# Design review of an antibody Fv against a Bacillus DUF2325 domain-containing protein

The target is a DUF2325 domain-containing protein from Bacillus: MNIAIIGGINVKRNIKKIEAEYNCRLLIDDGLGCKKKRIYKKMVQESDVIVMRTSGISHLSMETVKDLAKSLNRPLVFTSNMGGFKSVLTLCQEKLAEERGN

The starting Fv, numbered sequentially along each chain: VH: QVQLVQSGAEVKKPGSSVKVSCKASGGSLKRLIIGWVRQAPGQGLEWVGSVTPNSGTTNYARKFQGRVTITADKSSNIAYMELTSLRFEDTAVYYCARTLKLQPFRVPGRIHYFMDVWGQGTTVTVSS VL: QSALTQPPSASGSPGQSVTISCTGTYNDVGKIYSVSWYQQHAGKVPKLMIFEVDLPKSGVPDRFSGSKSGNTASLTVSGLQAEDEADYYCSSNEDSSTITVFGGGTKLTVL

A model of the two together, with the target as the first chain:
Amino acid sequence: MNIAIIGGINVKRNIKKIEAEYNCRLLIDDGLGCKKKRIYKKMVQESDVIVMRTSGISHLSMETVKDLAKSLNRPLVFTSNMGGFKSVLTLCQEKLAEERGN
Amino acid sequence: QVQLVQSGAEVKKPGSSVKVSCKASGGSLKRLIIGWVRQAPGQGLEWVGSVTPNSGTTNYARKFQGRVTITADKSSNIAYMELTSLRFEDTAVYYCARTLKLQPFRVPGRIHYFMDVWGQGTTVTVSS
Amino acid sequence: QSALTQPPSASGSPGQSVTISCTGTYNDVGKIYSVSWYQQHAGKVPKLMIFEVDLPKSGVPDRFSGSKSGNTASLTVSGLQAEDEADYYCSSNEDSSTITVFGGGTKLTVL
């Protein structure tokens, strides 16, 4: 499962370990600045689910990713919770279960 | 949010049957799996069976095979569990629950099922 | 008899940590690949706490954590609080079917 996380995550030096343990790929961006549409398009295209951690993300990044996820029909989850990776993964699994059914 | 509301308490005689309903609200059941779990007084949780409303596929615990029928009406968003040839030991609270699935991260080719939304329970008492 | 064995009881004082085990009975059916944990307060409906070994259900406090080593899964409740007093059930599935097995349950007492 490929997961895009926009708006930082507290997993810095453990990304490869997390990817191995949970059999996933993490695509991460801090959600700051502007003119990232091309980067976000690639991230959304390559991901099964997108998580936006709304604390500290720019309004432009938020709207750009929302539009891309909608146009590419990708599940999108918002959270203000700054919890660790397990909390992020829970939100992804709950969203996928609700949208894709059995 | 999905909620599951069950039919009211039942008092039944041995040898009769009971049909418990489970109505979903706040979402569609046709994409879900509904499991049924019972709990006898002072006892633990016991899985009874499940239905996948979209396909009508059912699974029953071996203990209940031949006595239980689990169904779903996609148009009304209601699932049913019918238990026949009731015995005194069938006295229990019967729960319905939304069953979700995921592929385990550590064991490819397996599916993990778990129950995240539960109905309030229906007490079925089997007494003479 | 369940294919999943739990201790019938566990206890701890407020602020302590308590671990509840769940072991598959060793035979053709007793392997645990994935486990979920349910909390049930007296007279209440069961509540999902942990799924897929260690994933907390949304809204579950961080003090609840899951793990697995070999054929034994564990639920750890840290910073024990009075409201944690409940029955706890582990659960797993037979192969890739919806057929579900529950452990016998553990009554957690907060002293």
């Amino acid at each position: 499962m490929n997961i895009a996380i926009i708006g930082g995550i507290n997993v810095k030096r453990n990304i490869k370990k997390i990817e191995a343990e949970y059999n996933c790929r993490l695509l991460i961006d801090d959600g700051l600045g502007c003119k990232k549409k091309r980067i976000y398009k690639k991230m959304v295209q390559e991901s099964d689910v997108i998580v936006m951690r709304t604390s500290g993300i720019s309004h432009l990044s938020m709207e750009t990713v929302k539009d891309l996820a909608k146009s590419l029909n990708r599940p999108l989850v918002f959270t203000s919770n700054m919890g660790g990776f397990k909390s992020v993964l829970t939100l992804c699994q709950e969203k996928l279960a609700e949208e894709r059914g059995n | 949010q999905v909620q599951l509301v069950q039919s009211g308490a039942e008092v039944k005689k041995p040898g009769s049957s009971v049909k418990v309903s489970c109505k979903a609200s706040g979402g569609s059941l046709k994409r879900l799996i509904i499991g049924w779990v019972r709990q006898a007084p002072g006892q633990g949780l016991e899985w009874v069976g499940s239905v996948t409303p979209n396909s009508g596929t059912t699974n029953y615990a071996r203990k209940f095979q031949g006595r239980v029928t689990i169904t779903a009406d996609k148009s009304s968003n209601i699932a049913y569990m019918e238990l026949t040839s009731l015995r005194f030991e069938d006295t229990a609270v019967y729960y319905c629950a939304r069953t979700l699935k995921l592929q385990p991260f550590r064991v490819p080719g397996r599916i993990h099922y778990f129950m995240d939304v539960w109905g309030q329970g229906t007490t079925v008492t089997v007494s003479s | 008899q369940s294919a999943l064995t739990q201790p019938p009881s566990a206890s701890g004082s407020p602020g302590q940590s308590v671990t509840i085990s769940c072991t598959g009975t060793y035979n053709d059916v007793g392997k645990i690949y994935s486990v979920s944990w349910y909390q049930q307060h007296a007279g209440k409906v069961p509540k999902l706490m942990i799924f897929e070994v260690d994933l907390p259900k949304s809204g579950v406090p961080d003090r609840f954590s899951g793990s697995k080593s070999g054929n034994t899964a564990s639920l750890t409740v840290s910073g024990l609080q009075a409201e944690d007093e409940a029955d706890y059930y582990c659960s797993s599935n037979e192969d890739s079917s919806t057929i579900t097995v529950f452990g016998g349950g553990t009554k957690l007492t907060v002293l």

All structures and effects on binding described here are computed predictions, not measurements.

1. Heavy-chain R106M is predicted to make the Fv a far looser binder than the starting design. Arg106, in CDR-H3, forms a salt bridge with target Glu21, and with methionine there the Fv cannot be placed reliably. A long but neutral side chain seems a poor substitute beside this acid.

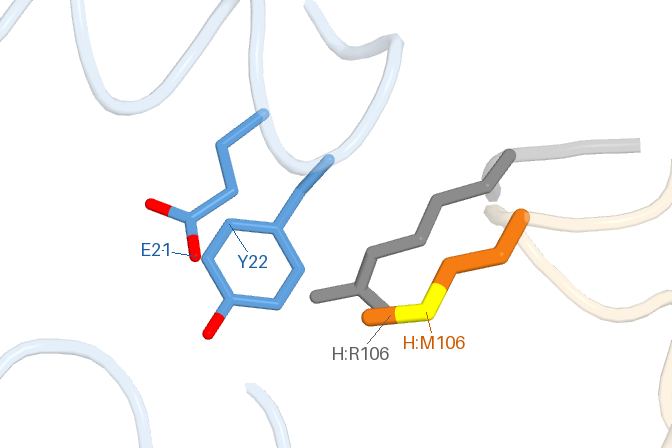
Heavy-chain R106M near target Glu21 and Tyr22, with the old side chain gray, the new one orange and target residues blue. Dashes in these pictures mark polar contacts in a single prediction; some don't hold up in repeat predictions, and the text doesn't count them.

2. Relative to the running best, heavy-chain N54S+L102M with light-chain K57N gives a much poorer predicted binder. Beforehand, heavy-chain Asn54 has no stable contact, heavy-chain Leu102 rests on target Gln93, and light-chain Lys57 pairs with target Glu94. The mutant has no dependable binding mode. Losing the charge pair is a plausible cause, but no mutation is isolated.

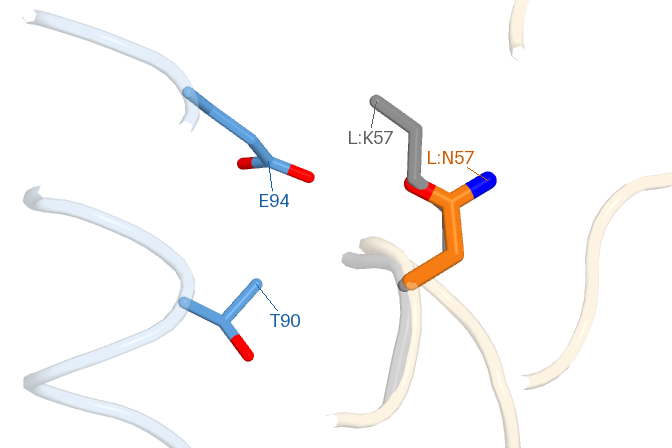
Light-chain K57N, overlaid on the earlier design's pose, with target Thr90 and Glu94.

3. Taken on its own, light-chain D54N appears to strongly disfavor modelled binding. Asp54, in CDR-L2, hydrogen-bonds to target Tyr22 and forms a salt bridge with target Lys86, though it also lies near target Glu21. The neutral amide leaves the complex uncertain, suggesting that the carboxylate's attractions outweigh that repulsion.

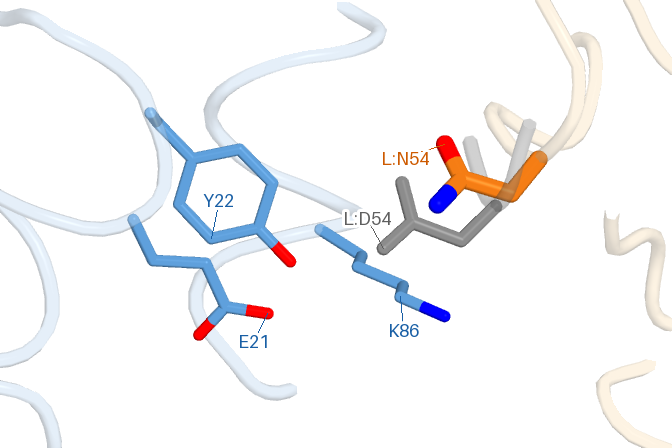
Light-chain D54N with target Glu21, Tyr22 and Lys86.

4. In this binder, heavy-chain L29S+L100R+F105L boosts predicted binding. In CDR-H3, Leu100 lies against target Ala97, whereas arginine reaches target Glu98 for a salt bridge and hydrogen-bonds to the backbone of target Asn102. Heavy-chain Phe105 covers target Tyr22, Leu89 and Gln93; the smaller leucine keeps Leu89, adds target Met1 and makes a backbone hydrogen bond to target Asn23. Heavy-chain position 29 has no stable contact either way.

Elsewhere in the heavy chain, Arg106 trades its salt bridge for packing against target Glu21 and Tyr22, while Arg31 and Ile33 release target Asn102. The gain cannot be assigned to one mutation, and all three are carried forward.

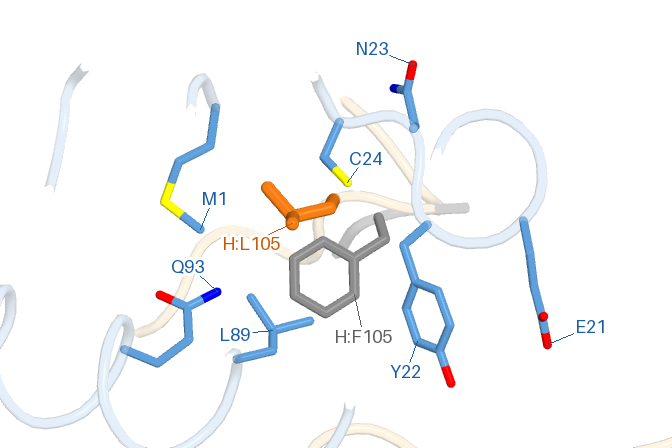
Heavy-chain F105L with target Met1, Tyr22, Asn23, Leu89 and Gln93.

5. Heavy-chain L105I with light-chain K57L+S58R is expected to bind far more loosely than the running best. Light-chain Lys57 and Ser58 both bond to target Glu94, and isoleucine moves the side-chain branch that fits against target Met1 and Leu89. Either disturbance could matter, but no reliable complex emerges to distinguish them.

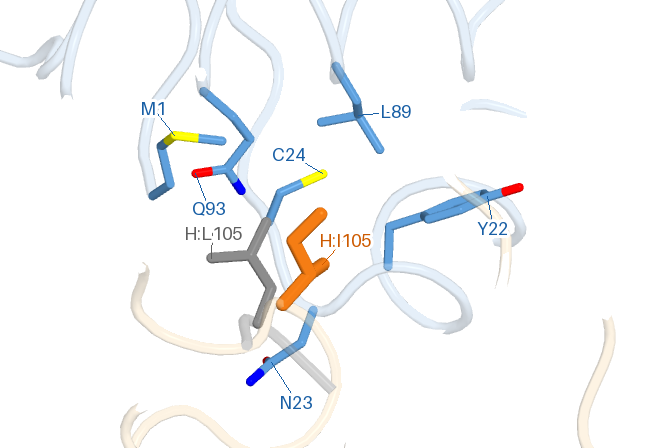
Heavy-chain L105I with target Met1, Tyr22, Asn23, Leu89 and Gln93.

6. Light-chain D54N, now made in mutant 4, yields a much poorer predicted binder. Asparagine still lies against target Lys86 but loses the salt bridge to it and the hydrogen bond to target Tyr22. Light-chain Pro56 also slips off that lysine. Relieving the repulsion from target Glu21 again seems too little compensation.

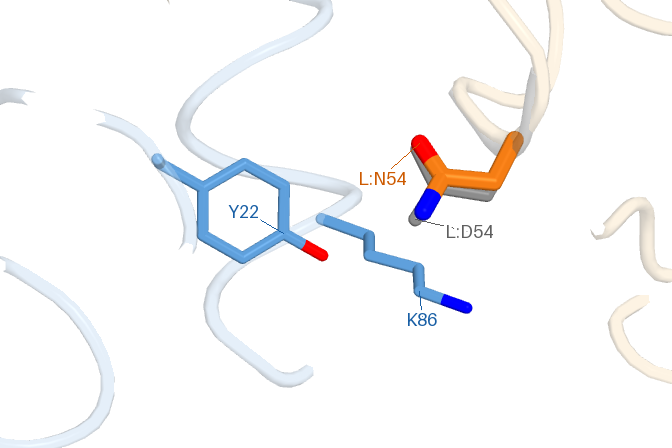
Light-chain D54N with target Tyr22 and Lys86.

7. Taken together, heavy-chain R31E+R98L and light-chain S58R appear to disfavor computed binding. Heavy-chain position 98 loses its salt bridge to target Glu98, and light-chain Arg58 only grazes target Glu94, to which serine hydrogen-bonds. Heavy-chain position 31 stays peripheral. Heavy-chain Lys30 gains contact with target Gly101, but heavy-chain Arg100 loses its hydrogen bond to target Asn102. The lost polar bonds may explain the decline.

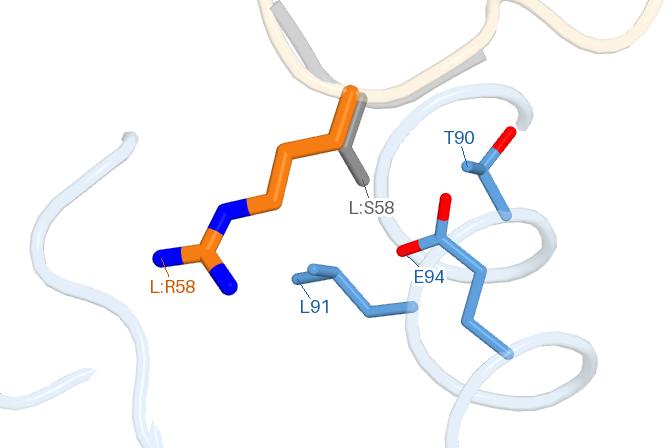
Light-chain S58R with target Thr90, Leu91 and Glu94.

8. Light-chain P56Q sharply reduces predicted binding. The backbone hydrogen bond to target Thr90 survives, but the ring's packing against target Lys86 is gone. Proline may also hold CDR-L2 in a shape that flexible glutamine cannot maintain.

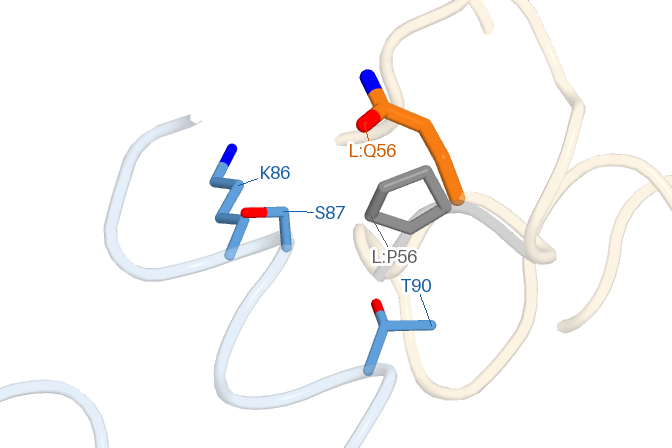
Light-chain P56Q with target Lys86, Ser87 and Thr90.

9. Heavy-chain S28R+R100N with light-chain D54N makes a far looser binder in the prediction. Heavy-chain Ser28 only brushes target Glu98, while heavy-chain Arg100 and light-chain Asp54 form salt bridges with target Glu98 and Lys86, respectively. The mutant's placement is uncertain. Given mutant 6, D54N alone could account for the drop.

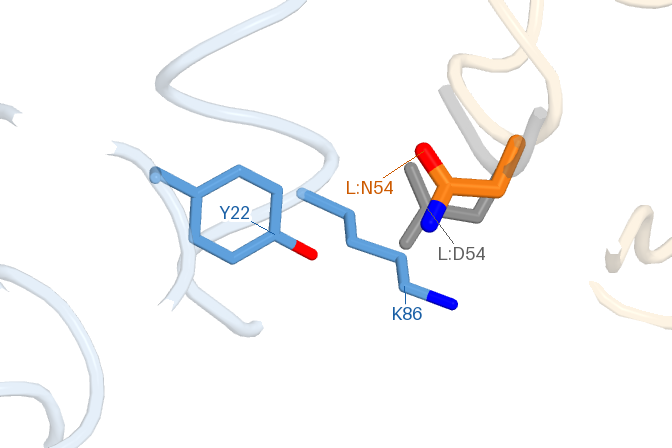
Light-chain D54N with target Tyr22 and Lys86.

10. Relative to the running best, light-chain V53L makes a better predicted binder and is carried forward. Neither side chain holds a target contact, so the effect is probably indirect, perhaps through loop packing. Heavy-chain Gln103 gains a backbone hydrogen bond to target Gln93, and heavy-chain Leu105 extends onto target Tyr22 and Gln93, while light-chain Leu55 leaves target Lys86.

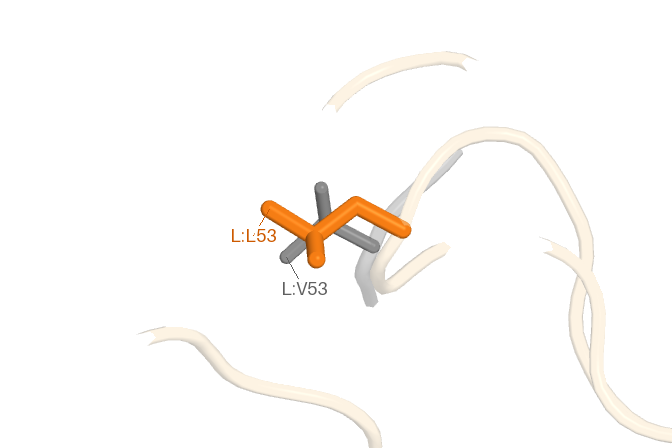
Light-chain V53L, with no target residue near enough to draw.

11. Heavy-chain P53V+Q103H appears to favor modelled binding and joins the running best. Position 53, in CDR-H2, has no stable target contact, and His103 keeps glutamine's backbone bond to target Gln93, so their own contacts do not explain the gain. Heavy-chain Arg31 now hydrogen-bonds to target Gly101 and Asn102, which may reflect a loop adjustment, although some packing on target Gln93 and Lys86 is lost.

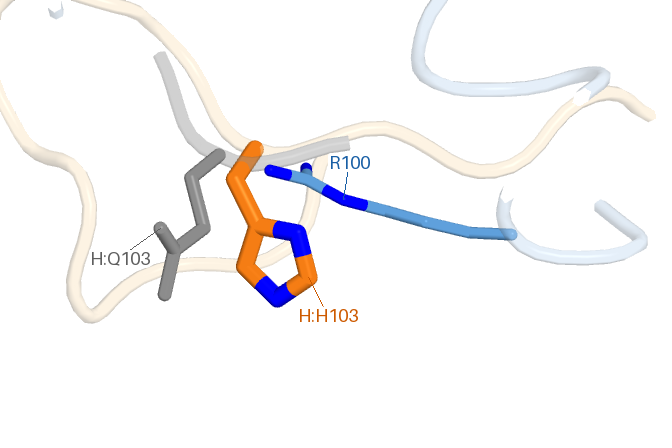
Heavy-chain Q103H with target Arg100.

12. In this binder, heavy-chain L105G with light-chain S58G greatly reduces predicted binding. Heavy-chain Gly105 keeps the backbone bond to target Asn23 but has no side chain to cover target Met1, Leu89 and Gln93. Light-chain position 58 is marginal before and after, making the missing leucine the likelier cause.

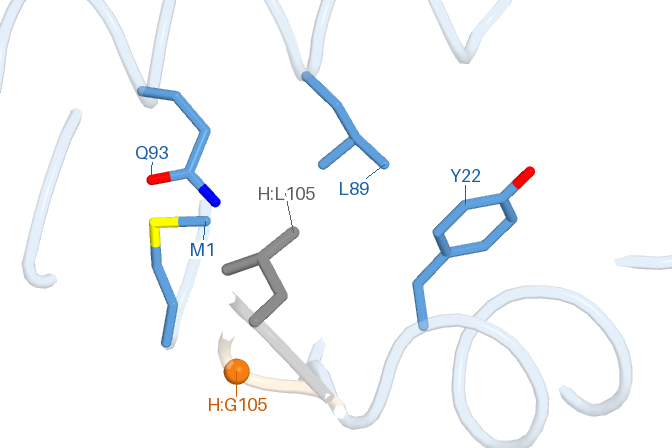
Heavy-chain L105G with target Met1, Tyr22, Leu89 and Gln93.

13. Heavy-chain K101R is expected to leave binding neither tighter nor looser, and is not kept. Arginine still rests on target Asn102 but lacks lysine's backbone hydrogen bond to it. New packing, by heavy-chain Arg100 on that asparagine and light-chain Phe51 on target Gln93, may offset the loss.

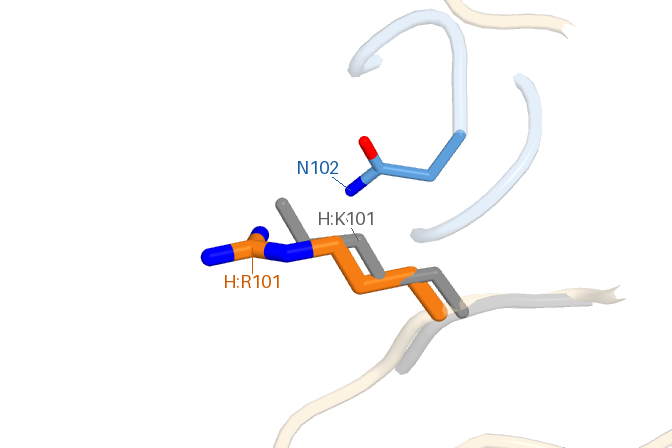
Heavy-chain K101R with target Asn102.

14. Relative to the running best, heavy-chain L102F+L105T with light-chain S58L gives a roughly equivalent predicted binder and is not kept. Heavy-chain Phe102 spreads over target Gln93, Glu94 and Ala97, where leucine makes only glancing contact, and light-chain Leu58 settles on target Thr90 and Leu91. Heavy-chain Thr105 gives up target Leu89 and Gln93 but hydrogen-bonds to the backbone of target Tyr22. Light-chain Lys57 loses its salt bridge. Gains and losses seem to cancel.

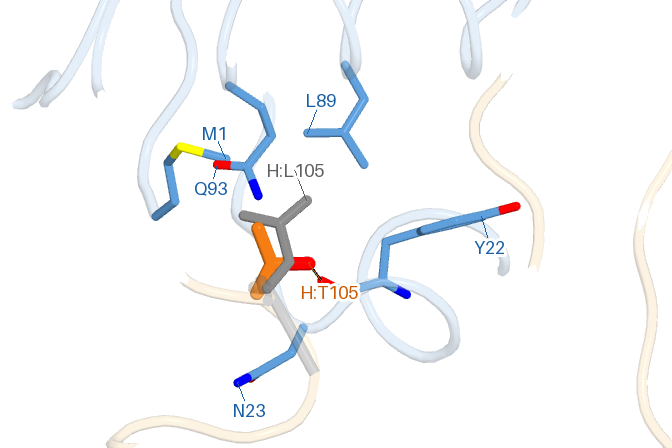
Heavy-chain L105T with target Met1, Tyr22, Asn23, Leu89 and Gln93.

15. Heavy-chain R106Y with light-chain L55Y appears to strongly disfavor computed binding. The arginine lies along target Glu21 and Tyr22, and the leucine against target Leu89. Bulky rings may fit these sites poorly, though the mutant yields no trustworthy structure to show it.

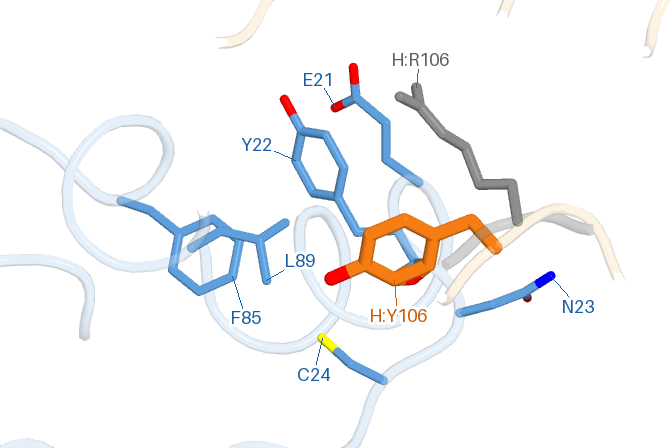
Heavy-chain R106Y with target Glu21, Tyr22, Asn23, Cys24, Phe85 and Leu89.

16. Heavy-chain K101E does not appreciably alter predicted binding and is not kept. Glutamate loses lysine's packing on target Asn102 but makes backbone hydrogen bonds to target Arg100 and Asn102, while CDR-H1 adds bonds to target Gly101. With lysine, arginine and glutamate all comparable, charge seems unimportant here.

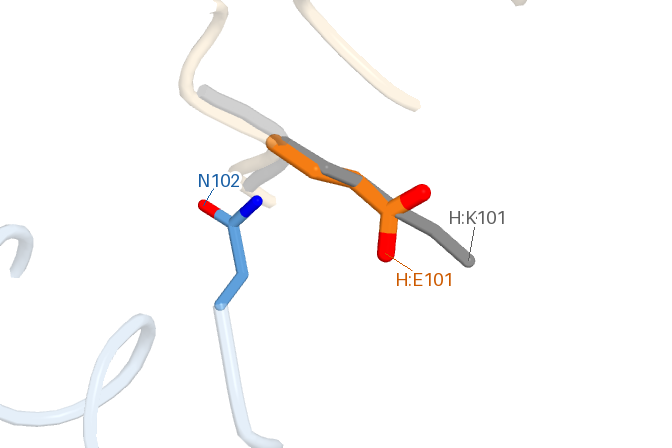
Heavy-chain K101E with target Asn102.

17. Heavy-chain R106Y alone is predicted to make a far looser binder than the running best. Without arginine against target Glu21 and Tyr22, the Fv has no well-defined placement, so this mutation could by itself explain mutant 15. Methionine and tyrosine both fare badly, suggesting that the site favors a long, positive side chain even without a stable salt bridge.

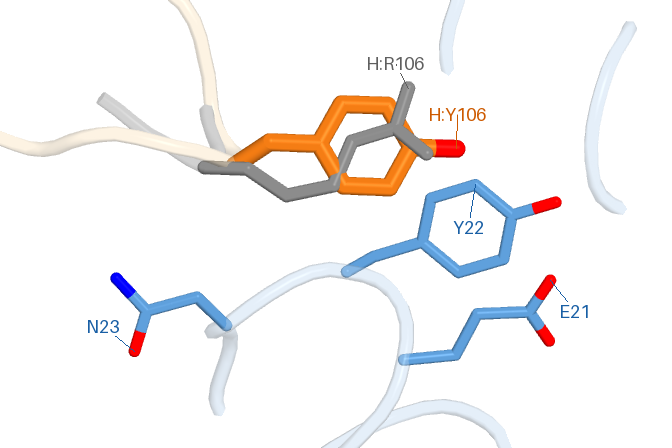
Heavy-chain R106Y with target Glu21, Tyr22 and Asn23.

The best design overall is mutant 11, carrying heavy-chain L29S+P53V+L100R+Q103H+F105L and light-chain V53L. Its interface is modelled with confidence, and it is predicted to bind far better than the start.

Final sequence: VH: QVQLVQSGAEVKKPGSSVKVSCKASGGSSKRLIIGWVRQAPGQGLEWVGSVTVNSGTTNYARKFQGRVTITADKSSNIAYMELTSLRFEDTAVYYCARTRKLHPLRVPGRIHYFMDVWGQGTTVTVSS VL: QSALTQPPSASGSPGQSVTISCTGTYNDVGKIYSVSWYQQHAGKVPKLMIFELDLPKSGVPDRFSGSKSGNTASLTVSGLQAEDEADYYCSSNEDSSTITVFGGGTKLTVL

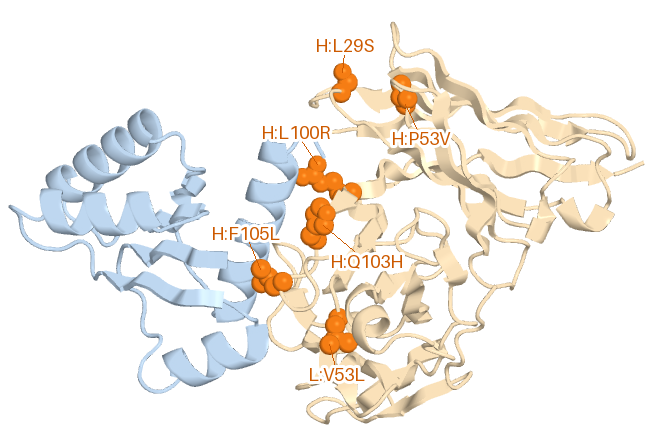
The final complex, with the target pale blue, the binder pale orange and side chains that differ from the start as orange spheres.

The predictions favor an interface carried by CDR-H3 and CDR-L2. On the heavy chain, they favor arginine at 106 beside target Glu21 and Tyr22, and leucine at 105 over target Met1, Leu89 and Gln93. Heavy-chain Arg31 and Arg100 supply hydrogen bonds to the target's C-terminus, though neither is tested alone. On the light chain, they favor aspartate at 54 near target Tyr22 and Lys86, proline at 56 against that lysine, and leucine at 53 as indirect support. Light-chain Lys57 pairs with target Glu94, a bond that other contacts may be able to replace.

Heavy-chain position 101 tolerates either charge. The changes to avoid are neutralizing heavy-chain Arg106 or light-chain Asp54, giving up the ring of light-chain Pro56 and, probably, stripping the side chain from heavy-chain position 105.